The target is the GRAM domain of human TBC1 domain family member 8B.

Target sequence: LKFEKCFGLPEKEKLVTYYSCSYWKGRVPCQGWLYLSTNFLSFYSFLLGSEIKLIISWDEVSKLEKTS

Starting antibody Fv, with heavy (H:) and light (L:) chains each numbered sequentially: VH: EVQLLESGGGLVQPGGSLRLSCAASGFTFSDSDMSWVRQAPGKGLEWVSSIRAVGGPTYYADSVKGRFTISRDNSKNTLYLQMNSLRAEDTAVYYCARINYEMIPGERGDDVWGQGTTVTVSS VL: QAVLTQPASLSASPGASASLTCTLRSGIDVGFSNIYWYQQKPGSPPQYLLRYLNNVFKQQGSGVPSRFSGSKDASANAGILLISGLQSEDEADYYCMIVRNNLLVFGGGTKLTVL

Modelled complex:
């Protein structure tokens, strides 16, 4: 399955890298995959029969910080 | 119920200053990205400034940069806009808005706007 | 060059559909743009309607009826707000907005008249 089809993105959106990580919805961690592409930061998780997708444009991201 | 309530507007002379406040309730204010948007009489919407929850970065429209300062006090659930060196073209209704950027399919958005506070800059 | 261009006015009949366009400046590809839509009635603050990136990522505002929907016209480089089944209360000003490098940019707005 192509990355861009999973998130409905144009074919010319190029995946740069991806990481295994957790997305915290409140106090609930959702283990999944973070995708960094040319225009977007995207996340996919599938746990316990539930699918979570989210996206944010790099234009809407203010900064990335390393935390402990 | 999610609410934003602006205050602090009024009549001020050119070159003067005002501080606007926006009291927030019904949501976790400290987790929210907040913006000021203004509307001059008979005109469209113009973004003024934003402050992000994470790290507190601030952003300004070129028309207000150097004159306006956005800030927040998370202990009081309050957003502020300090407006200095006011000009006639700053005359507008100023709205406080919560605008969330991340998008999760199927979730209803809850971006919200206040009722606005009127600033009039006139001799 | 305006970043977002909206027609100043549009008229449509009750029960019909209206398509409100938001054309992006050359150099900004609508296919990568998250388009936000707001409604404003006279004397009232703006109200969030929806945002549309694509069919996977779209979001309706709380309390906004499904007859409001977003789409895009790639050949025109434009976002589209579609309002079907027009009602008299849909008469309002409609603004589009995008975010560019953390700066919010509004279109000039379209006054929709329901006749």
């Amino acid at each position: 399955l192509k990355f861009e089809k999973c998130f409905g993105l144009p074919e010319k959106e190029k995946l740069v890298t991806y990481y295994s990580c957790s997305y915290w919805k409140g106090r609930v961690p959702c283990q999944g995959w973070l995708y960094l592409s040319t225009n977007f930061l995207s996340f996919y998780s599938f746990l316990l029969g539930s699918e979570i997708k989210l996206i944010i444009s790099w234009d809407e991201v203010s900064k990335l910080e390393k935390t402990s | 119920e999610v609410q934003l309530l602006e205050s602090g507007g009024g009549l001020v002379q050119p070159g003067g200053s005002l501080r606007l406040s926006c009291a927030a309730s019904g949501f976790t204010f400290s987790d929210s990205d907040m913006s000021w948007v203004r509307q001059a009489p008979g005109k469209g919407l113009e973004w003024v400034s934003s402050i992000r929850a994470v790290g507190g970065p601030t952003y300004y429209a070129d028309s207000v940069k150097g004159r306006f300062t956005i800030s927040r006090d998370n202990s009081k659930n309050t957003l502020y806009l300090q407006m200095n060196s006011l000009r006639a073209e700053d005359t507008a209704v100023y709205y406080c808005a919560r605008i969330n950027y991340e998008m999760i399919p199927g979730e209803r958005g809850d971006d919200v706007w206040g009722q606005g506070t009127t600033v009039t800059v006139s001799s | 060059q305006a970043v977002l261009t909206q027609p100043a006015s549009l008229s449509a009949s009750p029960g019909a559909s209206a398509s409100l366009t938001c054309t992006l400046r050359s150099g900004i590809d609508v296919g990568f743009s998250n388009i936000y839509w707001y409604q404003q009635k006279p004397g009232s603050p703006p109200q969030y309607l929806l945002r549309y990136l694509n069919n996977v990522f779209k979001q309706q505002g709380s309390g906004v009826p499904s007859r409001f929907s977003g789409s895009k016209d790639a050949s025109a480089n434009a976002g589209i707000l579609l309002i079907s089944g027009l009602q008299s209360e849909d008469e309002a000003d409609y603004y589009c907005m995008i975010v560019r490098n953390n700066l919010l940019v509004f279109g000039g707005g379209t006054k929709l008249t329901v006749l």

All structures and binding outcomes here are predictions, with no experimental measurements behind them.

The takeaway for the first step, H:Met103→Asn, was that predicted binding improved. In CDR-H3, methionine had rested against target Ile55 and paired with it backbone to backbone. Asparagine kept the packing and hydrogen-bonded to that backbone through its side chain, suggesting that a compact amide suited this strand. H:Asn103 entered the parent sequence, the running best on which each step was built.

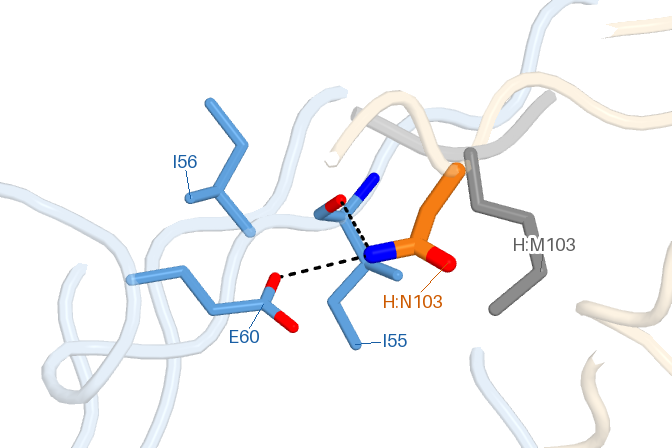
H:Met103→Asn is shown with the old side chain in gray, the new one in orange, and target Ile55, Ile56 and Glu60 in blue. Throughout, dashed lines are the polar contacts of just the one model drawn; some don't hold up in repeat predictions, and the text doesn't count them.

Following H:Gly55→Gln, L:Phe32→Arg and L:Phe57→Met, the binder was predicted to bind more weakly. In CDR-L1, arginine formed a salt bridge with target Asp59 but gave up the ring's contacts with target Pro10, Lys12 and Glu13. L:Met57 kept the existing partners, and H:Gln55 found none. The pose shifted and H:Arg52 lost its hold, so the new bridge may not have repaid the disruption.

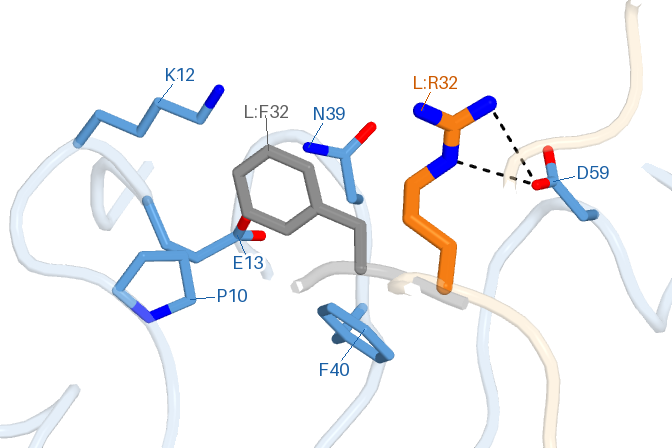
L:Phe32→Arg is shown with target Pro10, Lys12, Glu13, Asn39, Phe40 and Asp59.

With H:Arg52→Tyr, H:Asn103→Phe and L:Val56→Thr, the binder was expected to bind far less avidly. Phenylalanine still lay against target Ile55, but its ring could not supply the amide's hydrogen bond. L:Thr56 only grazed target Phe7, whereas H:Tyr52 preserved arginine's contacts. The salt bridge from L:Asp29 to target Lys12 also disappeared, and no single substitution could be blamed.

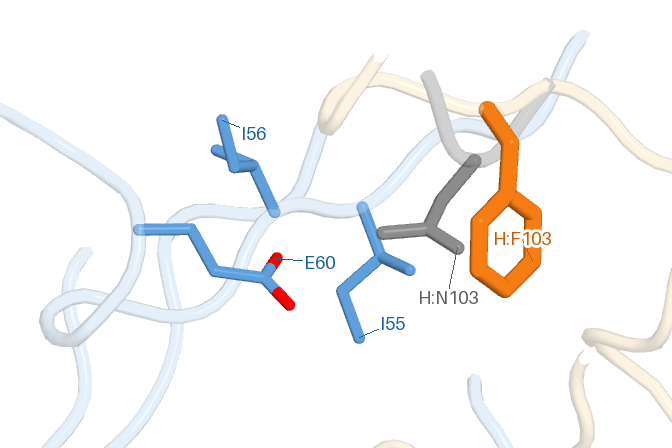
H:Asn103→Phe is shown with target Ile55, Ile56 and Glu60.

Within the binder, H:Pro57→Asp, H:Pro105→Glu and L:Gly31→Ala together slightly increased predicted affinity. H:Asp57 in CDR-H2 gained a salt bridge to target Lys63. H:Glu105, which has the backbone NH that proline lacks, paired with the backbone of target Lys53, although its charge near target Glu51 may have limited the benefit. L:Ala31, like glycine, only brushed target Pro10. All three were carried forward.

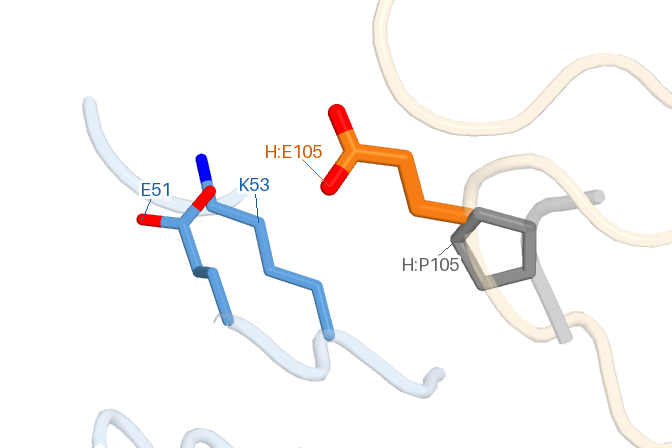
H:Pro105→Glu is shown with target Glu51 and Lys53.

Next, H:Arg52→Tyr, L:Phe32→Tyr and L:Val56→Thr were examined. Modelled binding was essentially unaffected. H:Tyr52 added packing against target Glu60, while L:Tyr32 lost touch with target Lys12 and the more polar L:Thr56 loosened from target Phe7 and Gly8. Gains and losses may have cancelled, and the parent sequence stood.

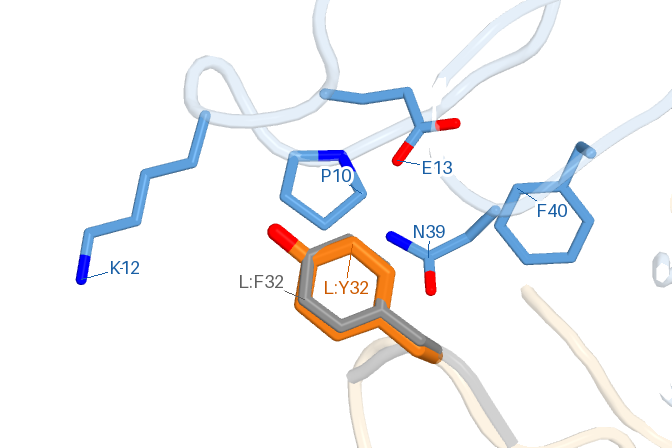
L:Phe32→Tyr is shown with target Pro10, Lys12, Glu13, Asn39 and Phe40.

For L:Phe32→Tyr alone, binding was expected to hold. The ring still covered target Pro10, Asn39 and Phe40, but left target Lys12 and Glu13, and the L:Asp29 salt bridge was lost. Aromatic packing on this patch therefore seemed more important than the contacts with its charged residues. The substitution was not kept.

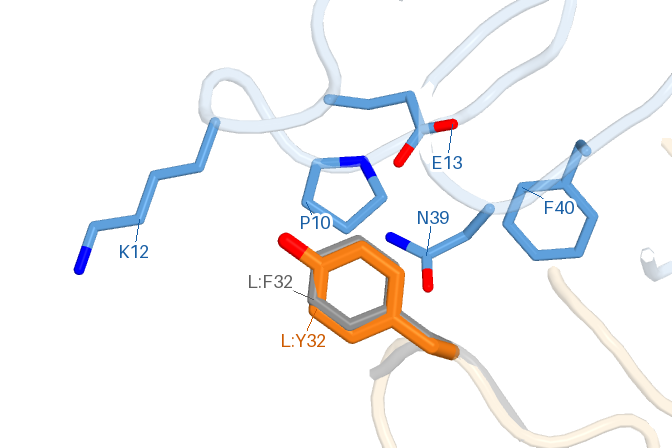
The single substitution L:Phe32→Tyr is shown beside target Pro10, Lys12, Glu13, Asn39 and Phe40.

The takeaway for L:Asn54→Tyr was that predicted binding deteriorated sharply. This CDR-L2 asparagine had hydrogen-bonded to the backbone of target Phe7 and Gly8. Tyrosine instead lay against target Leu9, Pro10 and Phe40, and neighboring L:Val56 lost contact with target Phe7. Added hydrophobic surface was apparently a poor exchange for a small amide matched to exposed backbone.

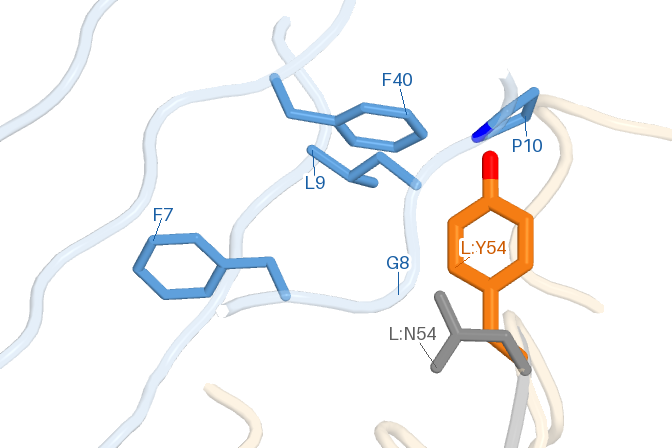
L:Asn54→Tyr is shown with target Phe7, Gly8, Leu9, Pro10 and Phe40.

Following H:Glu105→Tyr, L:Ala31→Val and L:Arg100→Tyr, the binder was predicted to bind slightly more weakly. H:Tyr105 packed against target Lys53 and Leu54 but lost the backbone pairing. L:Val31 reached target Pro10, and L:Tyr100 remained marginal to the interface. With the H:Asp57 salt bridge also gone, the new packing seemed to fall just short of replacing the polar contacts.

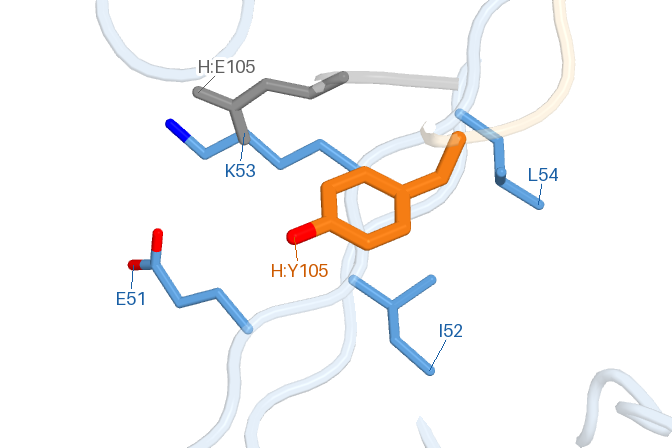
H:Glu105→Tyr is shown with target Glu51, Ile52, Lys53 and Leu54, with the old binder superimposed on the new pose.

With H:Glu102→Leu, L:Ala31→Tyr and L:Val56→Gln, the binder was expected to bind much as before. H:Leu102 exchanged a hydrogen bond to target Tyr23 for nonpolar contact with target Leu54. L:Tyr31 met target Pro10 and Lys12, and L:Gln56 bonded to the backbone of target Cys6 and Gly8. Loss of the salt bridge between H:Glu107 and target Lys25 may have offset these additions, and none was retained.

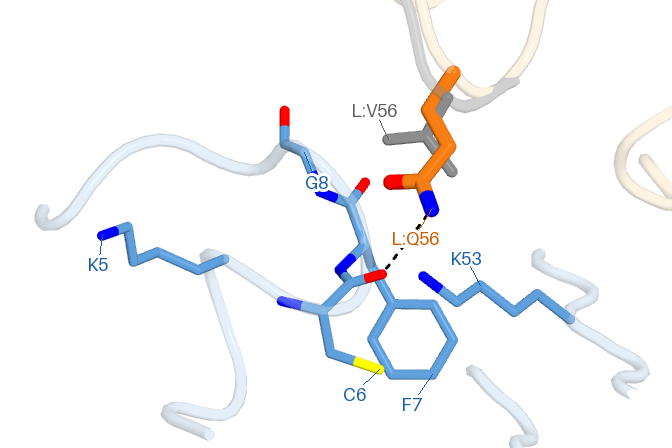
L:Val56→Gln is shown with target Lys5, Cys6, Phe7, Gly8 and Lys53.

Within CDR-L3, the L:Val99→Lys substitution decreased predicted affinity. Both side chains packed against target Glu60, but lysine formed no salt bridge despite its complementary charge. H:Arg52 also lost its hydrogen bond to the backbone of that glutamate. A long, charged side chain may have disturbed a site that accommodated the compact valine.

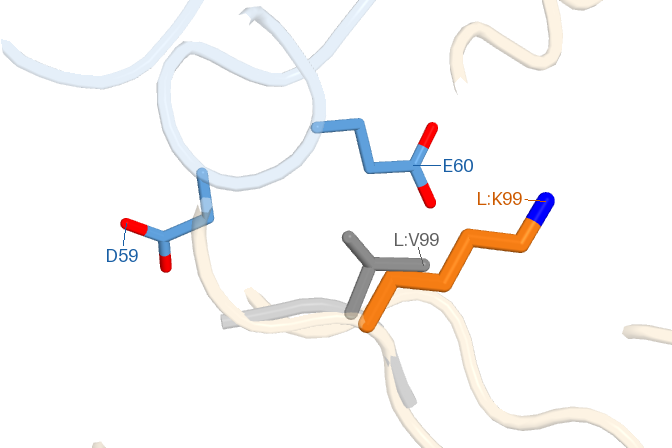
L:Val99→Lys is shown with target Asp59 and Glu60.

When H:Gly56→Ser, H:Asn103→Leu and H:Glu105→Lys were examined, computed binding was about the same. H:Ser56 made no lasting contact. H:Lys105 formed a salt bridge with target Glu51 but lay near target Lys53, trading one like-charge neighbor for another. H:Leu103 and H:Lys105 both preserved backbone pairing, which may have mattered more than their side chains. The parent sequence was unchanged.

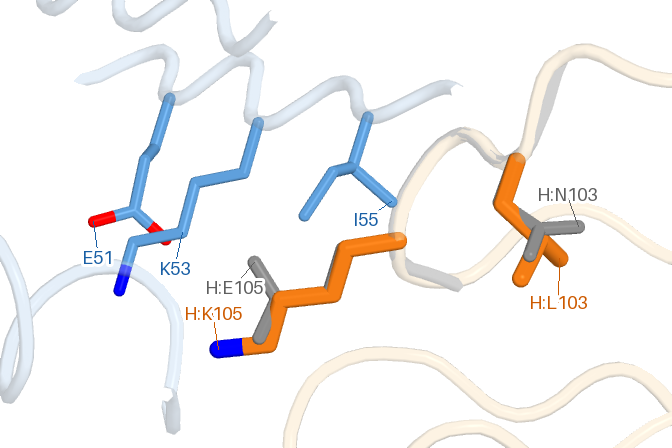
H:Glu105→Lys and H:Asn103→Leu are shown with target Glu51, Lys53 and Ile55.

For H:Arg52→Tyr, H:Glu105→Tyr and L:Leu53→Tyr, binding was expected to fall steeply. The binder could not be placed reliably, so no new contacts could explain the result. L:Leu53 had nestled against target Phe40 and Ile55, where a larger ring might not fit, but its effect was not separated from the others.

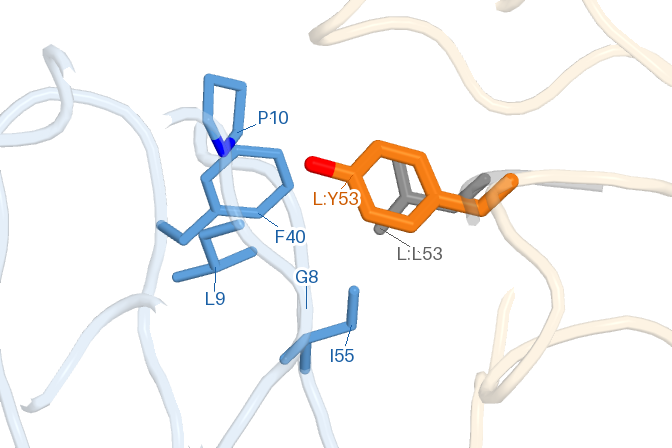
L:Leu53→Tyr is shown with target Gly8, Leu9, Pro10, Phe40 and Ile55.

The takeaway for H:Arg52→Tyr alone was that predicted binding deteriorated. This CDR-H2 tyrosine stayed against target Ser62 but lost the hydrogen bond to the backbone of target Glu60. In CDR-H3, bonds to target Tyr23 and Ile55 also disappeared. Since tyrosine had kept its backbone bond in two earlier combinations, its fit appeared to depend on the surrounding sequence.

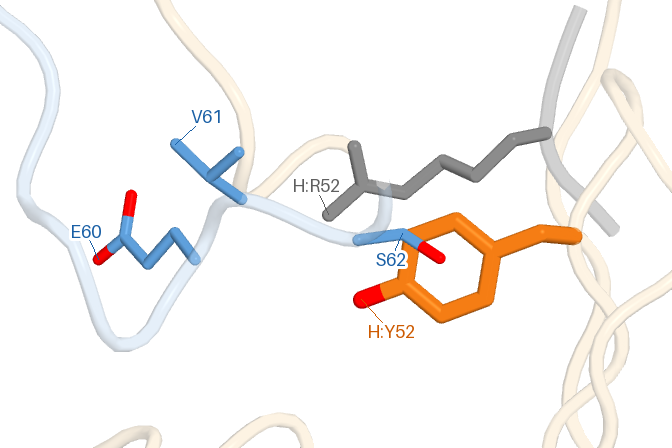
H:Arg52→Tyr is shown with target Glu60, Val61 and Ser62.

Following L:Phe57→Trp, the binder was predicted to bind more weakly. Tryptophan retained contact with target Lys53, Leu54 and Ile55, but replaced packing against target Phe7 with a hydrogen bond to its backbone. CDR-L1 meanwhile lost contacts with target Lys12 and Glu13, suggesting that the larger ring in CDR-L2 altered how the light chain sat.

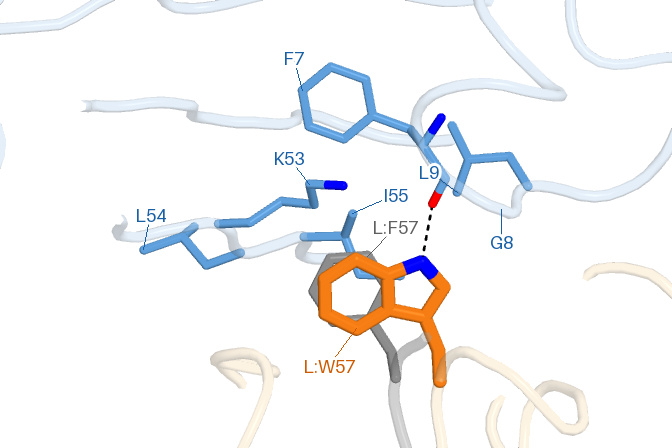
L:Phe57→Trp is shown with target Phe7, Gly8, Leu9, Lys53, Leu54 and Ile55.

With H:Arg52→Tyr, H:Glu102→Ile and L:Phe32→Tyr, the binder was expected to bind more avidly. H:Ile102 gave up the hydrogen bond to target Tyr23 and packed against target Leu54. H:Tyr52 held the backbone bond to target Glu60, L:Tyr32 covered target Pro10, Glu13 and Asn39, and H:Val54 newly reached target Glu65. Neither tyrosine had helped alone, which pointed to the isoleucine or to the combination, though isoleucine was never tested separately. All three joined the parent sequence.

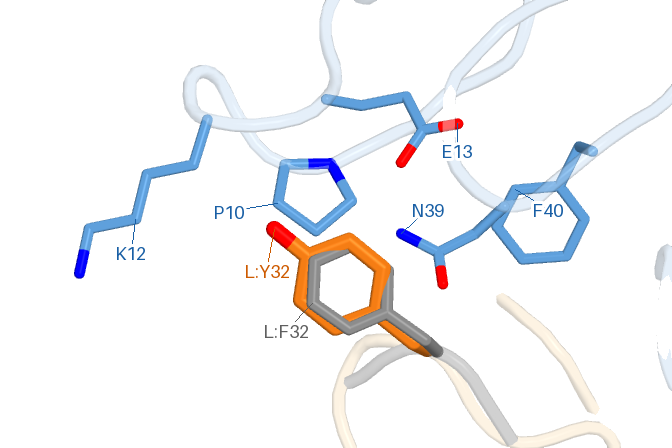
L:Phe32→Tyr is shown among target Pro10, Lys12, Glu13, Asn39 and Phe40.

Within CDR-H3, H:Ile102→Asp, H:Asn103→Trp and H:Ile104→Phe together decreased predicted affinity. Aspartate lost the packing against target Leu54, and tryptophan met target Leu41 and Ile56 in place of the backbone pairing with target Ile55. Phenylalanine spread across target Tyr23, Lys25, Ile52 and Leu54, but broader coverage apparently could not compensate. These substitutions were dropped.

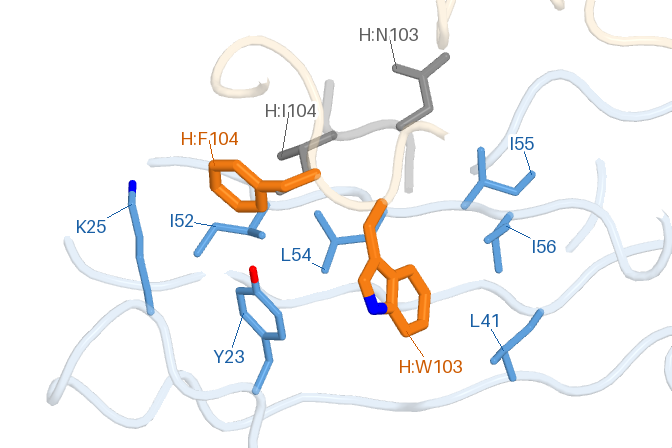
H:Ile104→Phe and H:Asn103→Trp are shown with target Tyr23, Lys25, Leu41, Ile52, Leu54, Ile55 and Ile56.

The best design overall came from the fifteenth step and differed from the start by H:Tyr52, H:Asp57, H:Ile102, H:Asn103, H:Glu105, L:Ala31 and L:Tyr32. Its interface was modelled with confidence, and its predicted binding ranked far above that of the starting design.

Final sequence: VH: EVQLLESGGGLVQPGGSLRLSCAASGFTFSDSDMSWVRQAPGKGLEWVSSIYAVGGDTYYADSVKGRFTISRDNSKNTLYLQMNSLRAEDTAVYYCARINYINIEGERGDDVWGQGTTVTVSS VL: QAVLTQPASLSASPGASASLTCTLRSGIDVAYSNIYWYQQKPGSPPQYLLRYLNNVFKQQGSGVPSRFSGSKDASANAGILLISGLQSEDEADYYCMIVRNNLLVFGGGTKLTVL

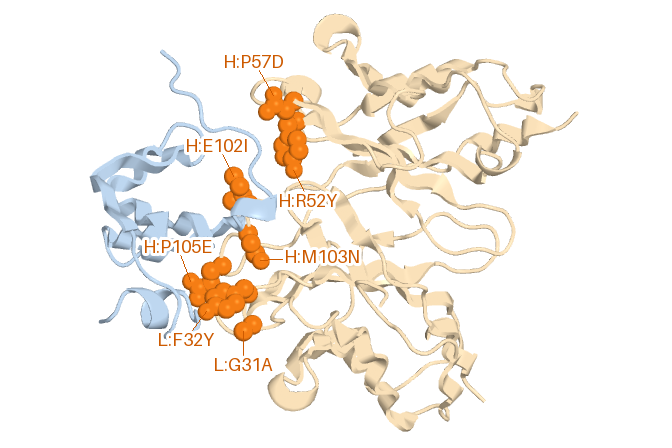
The whole final complex is shown with the target in pale blue, the binder in pale orange, and side chains that differ from the start as orange spheres.

The predictions favored a CDR-H3 that paired with the backbone of target Lys53 and Ile55 while placing aliphatic side chains, H:Ile102 and H:Ile104, against target Leu54. Asparagine outranked methionine at H:103, and leucine there and lysine at H:105 were tolerated together. Aromatic residues at H:103 or H:105 appeared only in combinations that ranked lower.

In the light chain, they favored the small amide of L:Asn54 against the backbone of target Phe7 and Gly8, hydrophobic L:Leu53 and L:Phe57 around target Ile55, and phenylalanine or tyrosine at L:32 over target Pro10 and Asn39. Around target Glu60 to Lys63, the preferred design combined compact L:Val99, a hydrogen bond from H:52 to the target backbone, and acidic H:Asp57. The clearest things to avoid were tyrosine at L:54, tryptophan at L:57, lysine at L:99 and tyrosine introduced alone at H:52. On this target, extra bulk was seldom predicted to repay a lost hydrogen bond to the backbone.